Biochemist: The target is a transcriptional regulator from Gammaproteobacteria, with this sequence: MKARIGIMSNALVQKYMLAIASGKYHREADEPKIWFVSINALGQILNPENIALLRLMTKHQPETISELAALSNRQLSNLSVTLQTLNGHGFVELIKTGRKVKPKALYTDFEIIVDSAFEARINAA

The starting nanobody, numbered sequentially along its chain, is: AVQLQASGGGFVQPGGSLRLSCAASGFTFSNYMMGWFRQAPGKEREFVSAIMQDGLITYYADSVKGRFTISRDNSKNTVYLQMNSLRAEDTATYYCAAINLWPNRGSEPEAYWGQGTQVTVSS

Structure prediction before any mutation:
């Protein structure tokens, strides 16, 4: 599954949210659904270790975060923070079943978009 | 029917604090990013703050960073804005909105708006 990731300044994201909420802009189906303020910010989240983690989740389909910790040889507390961050950006779904949480990777492939035409549409809205 | 009910506004002195609440009903609250916007008389509506569906990622306008804190409680279908160190330029009507970032999860609209609550910061 491929994610389309937009690089948009914090100010542009704020305009985007306002335009959508005000009804002055309607999202196209192919627009990025994940945004970062910079390529550097994206790299802090989609580093090689986290990409490998997403691929481990897809390959092994662990049922719990503890199982993923064992598969990835990571400390549980650090893994939980990482998974919460990935979940907040839309890369991971955290599925509760009772007291256990199943981590599910939503994407393993990524397309990074810096698009001046898209920016112009948001600013014209 | 969808409702977003904003409350908690009022009169406050400079340096004071207020906490806004926005209670939601009629839609799947946890699928929506929640935002606060404001409009002062004679000015265009501006972005204040937003919080992602699970509460982990937040956005703030530069003018409110460090003073305002957004939070949400999905079990109560409510989003909050804690406003500290209030200034005269924060005087505005504050609106909450729900924005559907993942429209492929159903046929829900892209956005809903609440009614505003007035915040007045004056001596």
């Amino acid at each position: 599954m491929k994610a389309r990731i937009g690089i948009m300044s914090n100010a542009l994201v704020q305009k985007y949210m306002l335009a959508i909420a005000s009804g002055k802009y309607h999202r196209e189906a192919d627009e990025p659904k994940i945004w970062f303020v910079s390529i550097n910010a994206l790299g802090q989240i989609l580093n090689p270790e986290n990409i490998a983690l997403l691929r481990l989740m897809t390959k092994h389909q662990p049922e719990t975060i503890s199982e993923l910790a064992a598969l990835s040889n990571r400390q549980l507390s650090n893994l939980s923070v990482t998974l919460q961050t990935l979940n907040g950006h839309g890369f991971v779904e955290l599925i509760k079943t009772g007291r256990k949480v199943k981590p599910k990777a939503l994407y393993t492939d990524f397309e990074i978009i810096v698009d001046s035409a898209f920016e112009a549409r948001i600013n014209a809205a | 029917a969808v409702q977003l009910q904003a409350s908690g506004g009022g009169f406050v002195q400079p340096g004071g604090s207020l906490r806004l609440s926005c209670a939601a009903s009629g839609f799947t609250f946890s699928n929506y990013m929640m935002g606060w916007f404001r409009q002062a008389p004679g000015k265009e509506r501006e972005f204040v703050s937003a919080i992602m569906q699970d509460g982990l990622i937040t956005y703030y306008a530069d003018s409110v960073k460090g003073r305002f804190t957004i939070s949400r409680d999905n079990s109560k279908n409510t989003v909050y804005l804690q406003m500290n160190s209030l200034r005269a330029e924060d005087t505005a009507t504050y609106y909450c909105a729900a924005i559907n970032l993942w429209p492929n999860r159903g046929s829900e609209p892209e956005a809903y708006w609440g009614q505003g609550t007035q915040v007045t910061v004056s001596s």

Structural biologist: The structures and binding outcomes are all computer predictions, not measurements, with designs compared by a modelled interface score.

Biochemist: The first trial is A111D, in the binder's CDR3, where alanine rests against target A21. What happens?

Structural biologist: The change is expected to hurt. The variant has no reliable predicted placement, but a charged group probably sits poorly against that small nonpolar side chain.

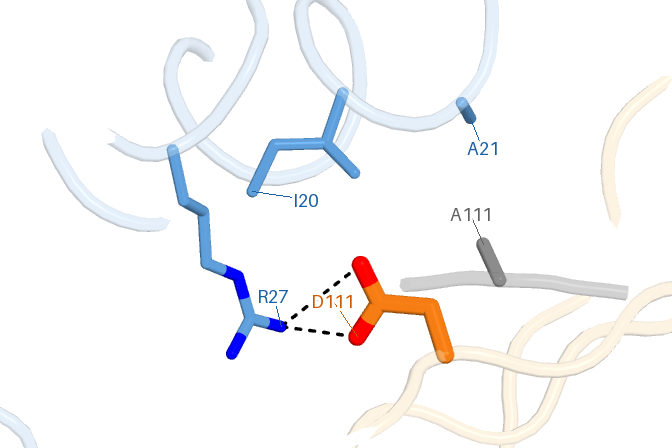
A111D near target I20, A21 and R27, with the old side chain gray, the new one orange and target residues blue. These views use one predicted model apiece and draw its polar contacts as dashes; the text goes by what most predictions agree on, which may be fewer bonds.

Biochemist: Back on the starting design, E110 in CDR3 touches target H26 and hydrogen-bonds to the backbone of target R27. What about E110R?

Structural biologist: It is a poorer predicted binder. Its position on the target is uncertain, though reversing the charge beside target R27 could cause repulsion.

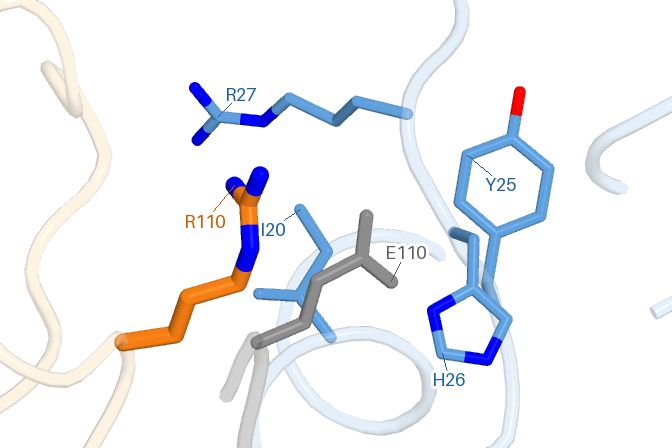
E110R with target I20, Y25, H26 and R27.

Biochemist: L101, also in CDR3, makes a backbone hydrogen bond to target R27. How does L101R fare?

Structural biologist: It is far superior by the score and becomes the running best. The arginine hydrogen-bonds to the target backbone at K33 and H89, suggesting that its long, polar side chain reaches carbonyls leucine cannot use. Elsewhere, binder E110 gains a salt bridge with target R27, binder Q53 bonds to the backbone of target N87, and binder W102 shifts from target K33 to L106.

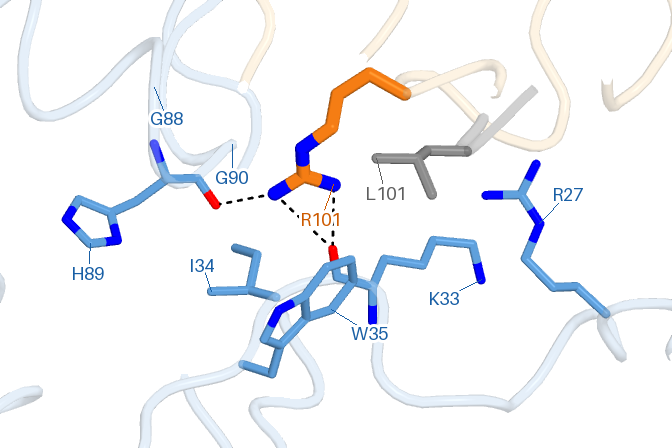
L101R among target R27, K33, W35 and H89.

Biochemist: With R101 in place, M33 in CDR1 has left target M17 and lies against target W35. What does M33I do?

Structural biologist: It is predicted to stabilize the complex, so the running best now carries L101R+M33I. Isoleucine restores the contact with target M17, while binder M52 meets target W35. The stiffer, branched side chain may fit this hydrophobic patch more snugly.

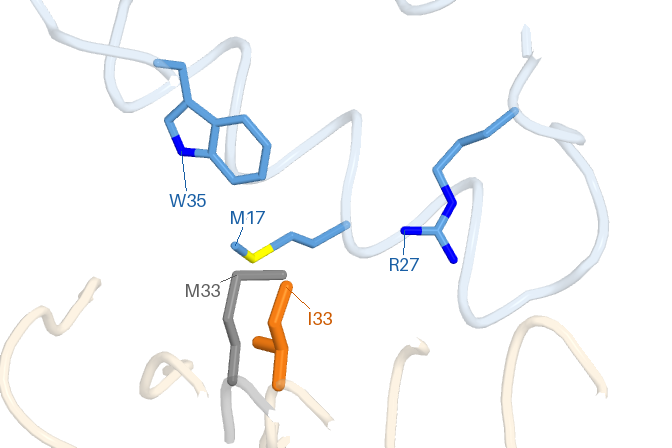
M33I with target M17, R27 and W35.

Biochemist: In that design, binder R101 hydrogen-bonds to the backbone of target K33. And R101I?

Structural biologist: That gives a much poorer predicted binder. Isoleucine leans on target W35, but its side chain cannot donate a hydrogen bond, and the nonpolar contact apparently does not compensate.

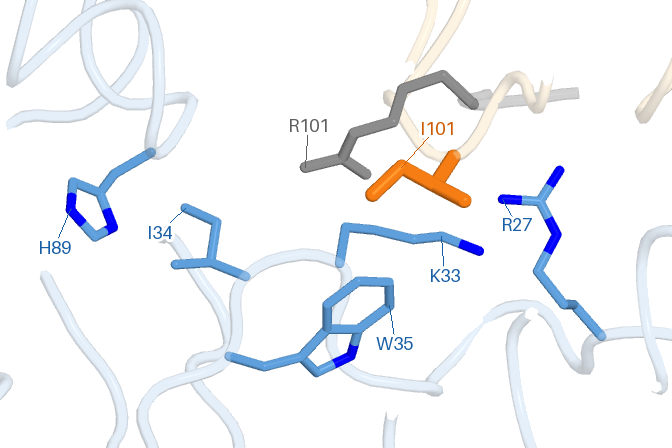
R101I beside target K33, I34, W35 and H89.

Biochemist: Binder I33 sits against target M17. How does I33L compare?

Structural biologist: It is inferior by the score. Leucine still touches target M17, so the contacts alone don't explain the difference. Moving the branch point may loosen the fit.

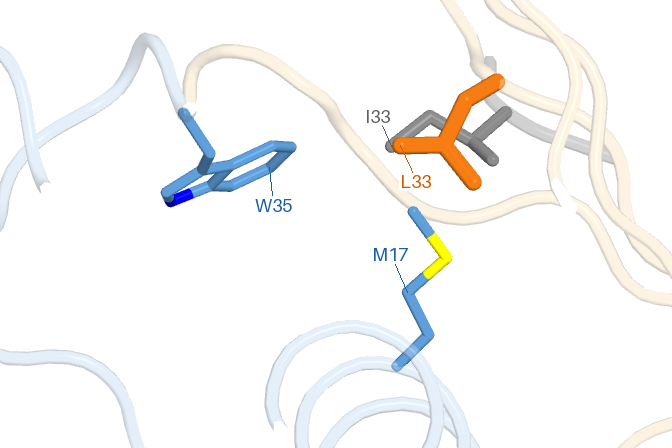
I33L next to target M17 and W35.

Biochemist: N104 in CDR3 only grazes target A29. What comes of N104L?

Structural biologist: The change is predicted to destabilize the complex. Leucine merely brushes target R27, and binder Y59 loses a hydrogen bond to target W35. A hydrophobic side chain probably earns little where so little of it meets the target.

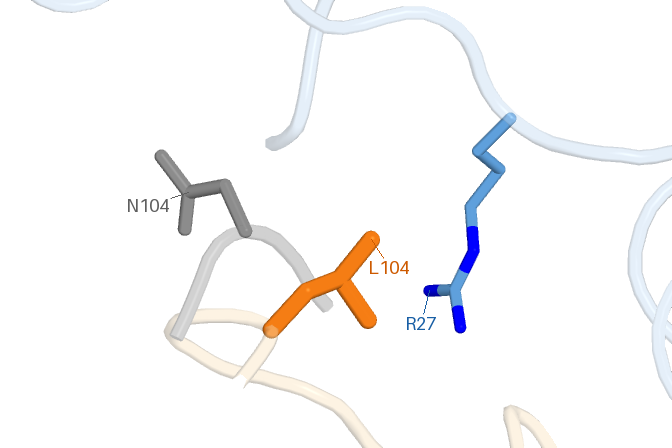
N104L near target R27, with the old binder laid onto the new pose.

Biochemist: Binder E110 now touches target I20 and holds target R27 through a salt bridge and a hydrogen bond to its backbone. What about E110N?

Structural biologist: This is expected to hurt. Asparagine still touches target I20 and hydrogen-bonds to its backbone and to target R27. The salt bridge is gone, however, which suggests that neutral hydrogen bonds cannot replace the negative charge.

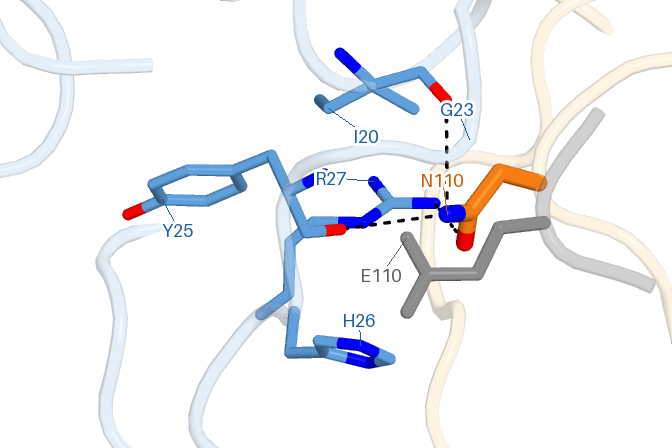
E110N with target I20, G23, H26 and R27.

Biochemist: P103 in CDR3 lies against target R27. How does P103A do?

Structural biologist: The variant is a poorer predicted binder. Alanine keeps that contact, but binder E110 loses its bond to the backbone of target R27. Proline's ring may hold the loop in a shape that suits this surface.

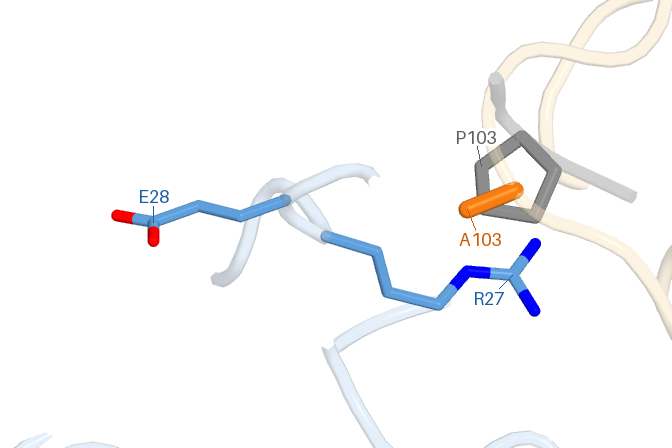
P103A beside target R27 and E28.

Biochemist: E110F puts an aromatic ring in place of the glutamate that meets target I20 and R27. What is the result?

Structural biologist: It is far inferior by the score. No dependable arrangement of the complex emerges, so its contacts are unknown. Losing the charge while adding bulk is a plausible cause.

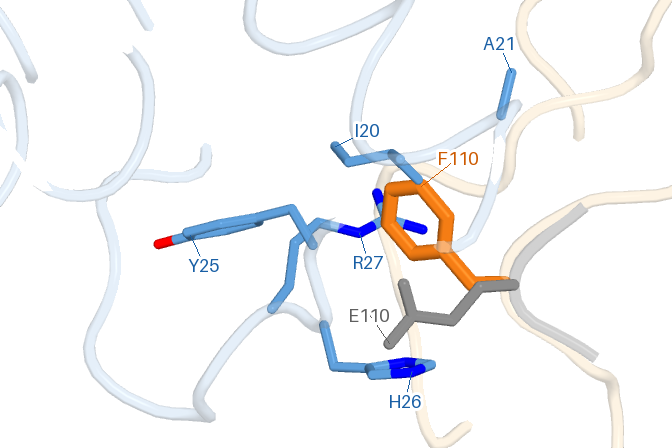
E110F laid onto the earlier design's pose, near target I20, Y25, H26 and R27.

Biochemist: N100 in CDR3 makes a backbone hydrogen bond to target R27. Does N100Q matter?

Structural biologist: It is predicted to destabilize the complex. Glutamine preserves the backbone bond, so the local contact offers no explanation. Binder Y59 loses its bond to target W35, perhaps reflecting a shift caused by the longer side chain.

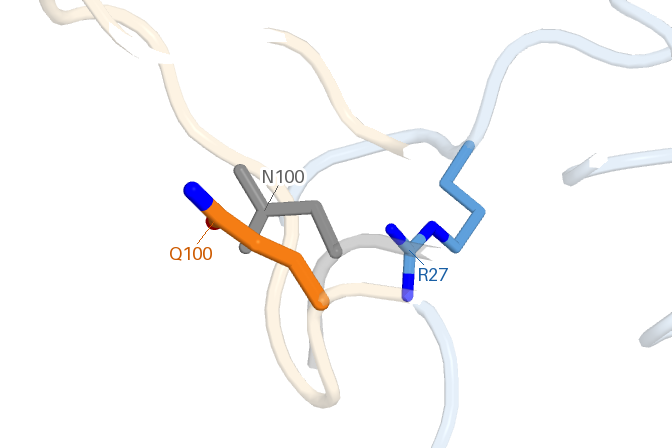
N100Q alongside target R27.

Biochemist: R101V replaces the arginine bonded to the backbone of target K33. How does it compare with the running best?

Structural biologist: It is expected to hurt greatly. Valine scarcely reaches target K33, and binder M52 parts from target W35. A short, nonpolar side chain seems unable to do the arginine's job.

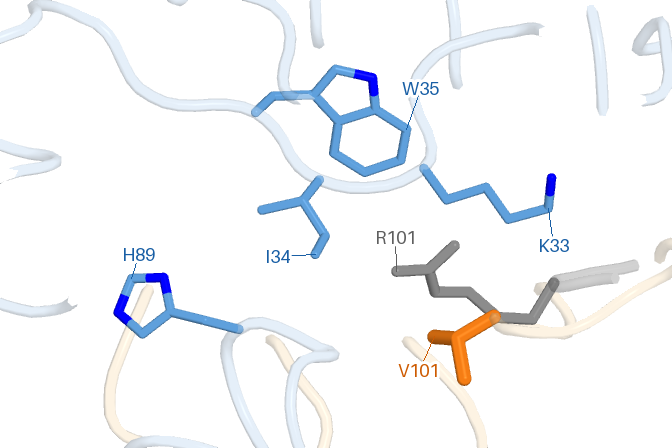
R101V with target K33, I34, W35 and H89.

Biochemist: And P103Q, at the proline resting on target R27?

Structural biologist: That variant is a far poorer predicted binder. Glutamine still meets target R27, while contacts rearrange elsewhere. Since alanine also keeps that contact, the ring's restraint on the loop may be what counts, though why glutamine costs more is unclear.

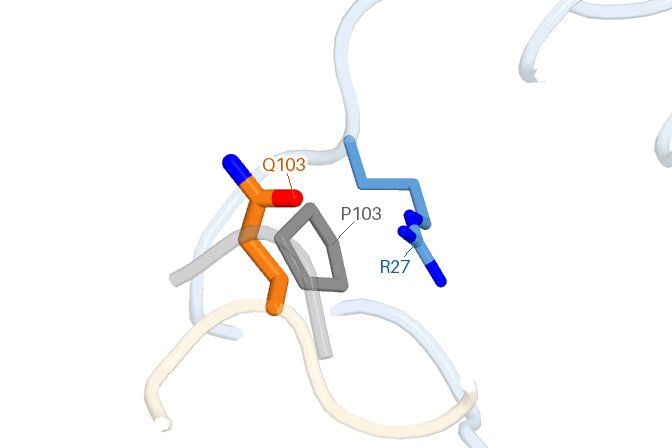
P103Q next to target R27.

Biochemist: I33A shortens the CDR1 side chain that touches target M17. What follows?

Structural biologist: The complex is predicted to be strongly destabilized. Alanine makes no lasting target contact, binder M52 and Y59 lose their interactions with target W35, and binder R101 loses its bond to target K33. Bulk here seems to support the neighboring contacts too.

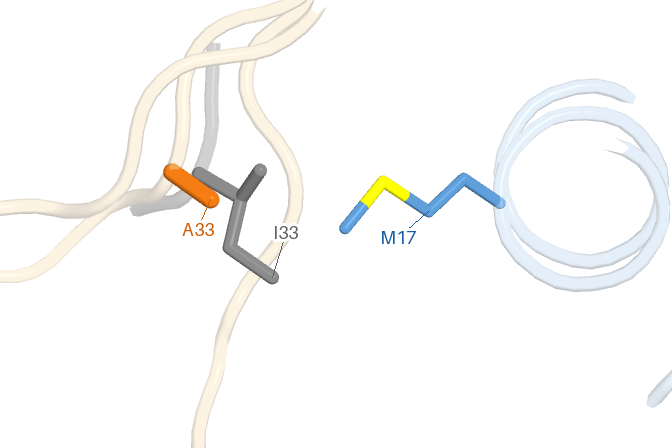
I33A near target M17.

Biochemist: What about R101Y, again at the arginine that bonds to the backbone of target K33?

Structural biologist: By the score, it is inferior. Tyrosine keeps that hydrogen bond and also lies against target K33. Having a side-chain donor may be why it costs less than isoleucine or valine, while arginine's charge or flexibility may offer something more.

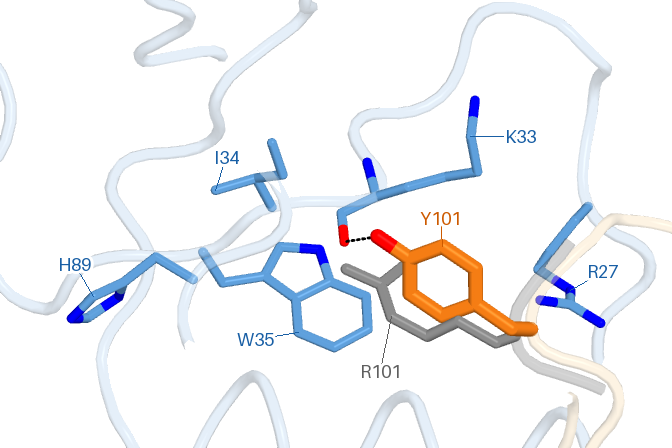
R101Y among target R27, K33, W35 and H89.

Biochemist: D54 in CDR2 hydrogen-bonds to the backbone of target G88. How does D54Y fare?

Structural biologist: It is a better predicted binder and becomes the running best. Tyrosine trades the hydrogen bond for packing against target N87, and binder I33 gains contact with target W35. The ring may cover this helical surface without the cost of burying a charge. Binder F37 loses contact with target M17 and A21, and binder Y59 loses its bond to target W35. Several poorer variants share these losses, so they are unlikely to explain those outcomes alone.

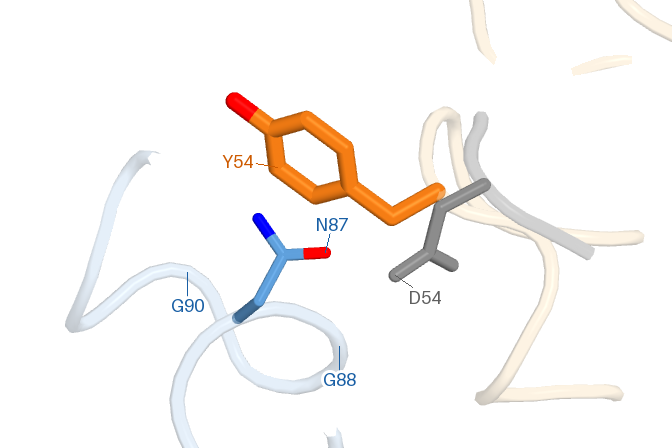
D54Y with target N87, G88 and G90.

Biochemist: Which design ranks highest overall?

Structural biologist: The one carrying M33I+D54Y+L101R, which is far superior to the start by the score and has a confidently predicted interface: AVQLQASGGGFVQPGGSLRLSCAASGFTFSNYIMGWFRQAPGKEREFVSAIMQYGLITYYADSVKGRFTISRDNSKNTVYLQMNSLRAEDTATYYCAAINRWPNRGSEPEAYWGQGTQVTVSS

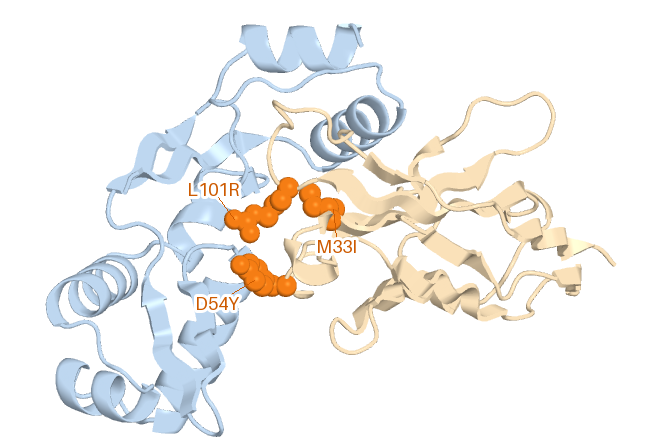
The whole final complex, with the target pale blue, the binder pale orange and the side chains of M33I+D54Y+L101R as orange spheres.

Biochemist: So what does this target want from a binder?

Structural biologist: The predictions favor hydrophobic cover over target M17, L18, A21 and W35, supplied by binder I33, F37, F47, A50, M52, Y59, I99, A111 and W113. Of the residues tried, isoleucine suits binder position 33 best, and alanine is preferred to aspartate at 111. Against target N87, tyrosine is favored over aspartate at binder position 54.

Around target R27, they favor a negative charge at binder position 110, proline at 103, and asparagine at 100 and 104. Arginine leads at binder position 101, probably as a long hydrogen-bond donor, although its bond to target K33 is not among the final design's predicted contacts.

The changes to avoid most, by these predictions, are aliphatic side chains at binder position 101, alanine at 33, glutamine at 103 and phenylalanine at 110.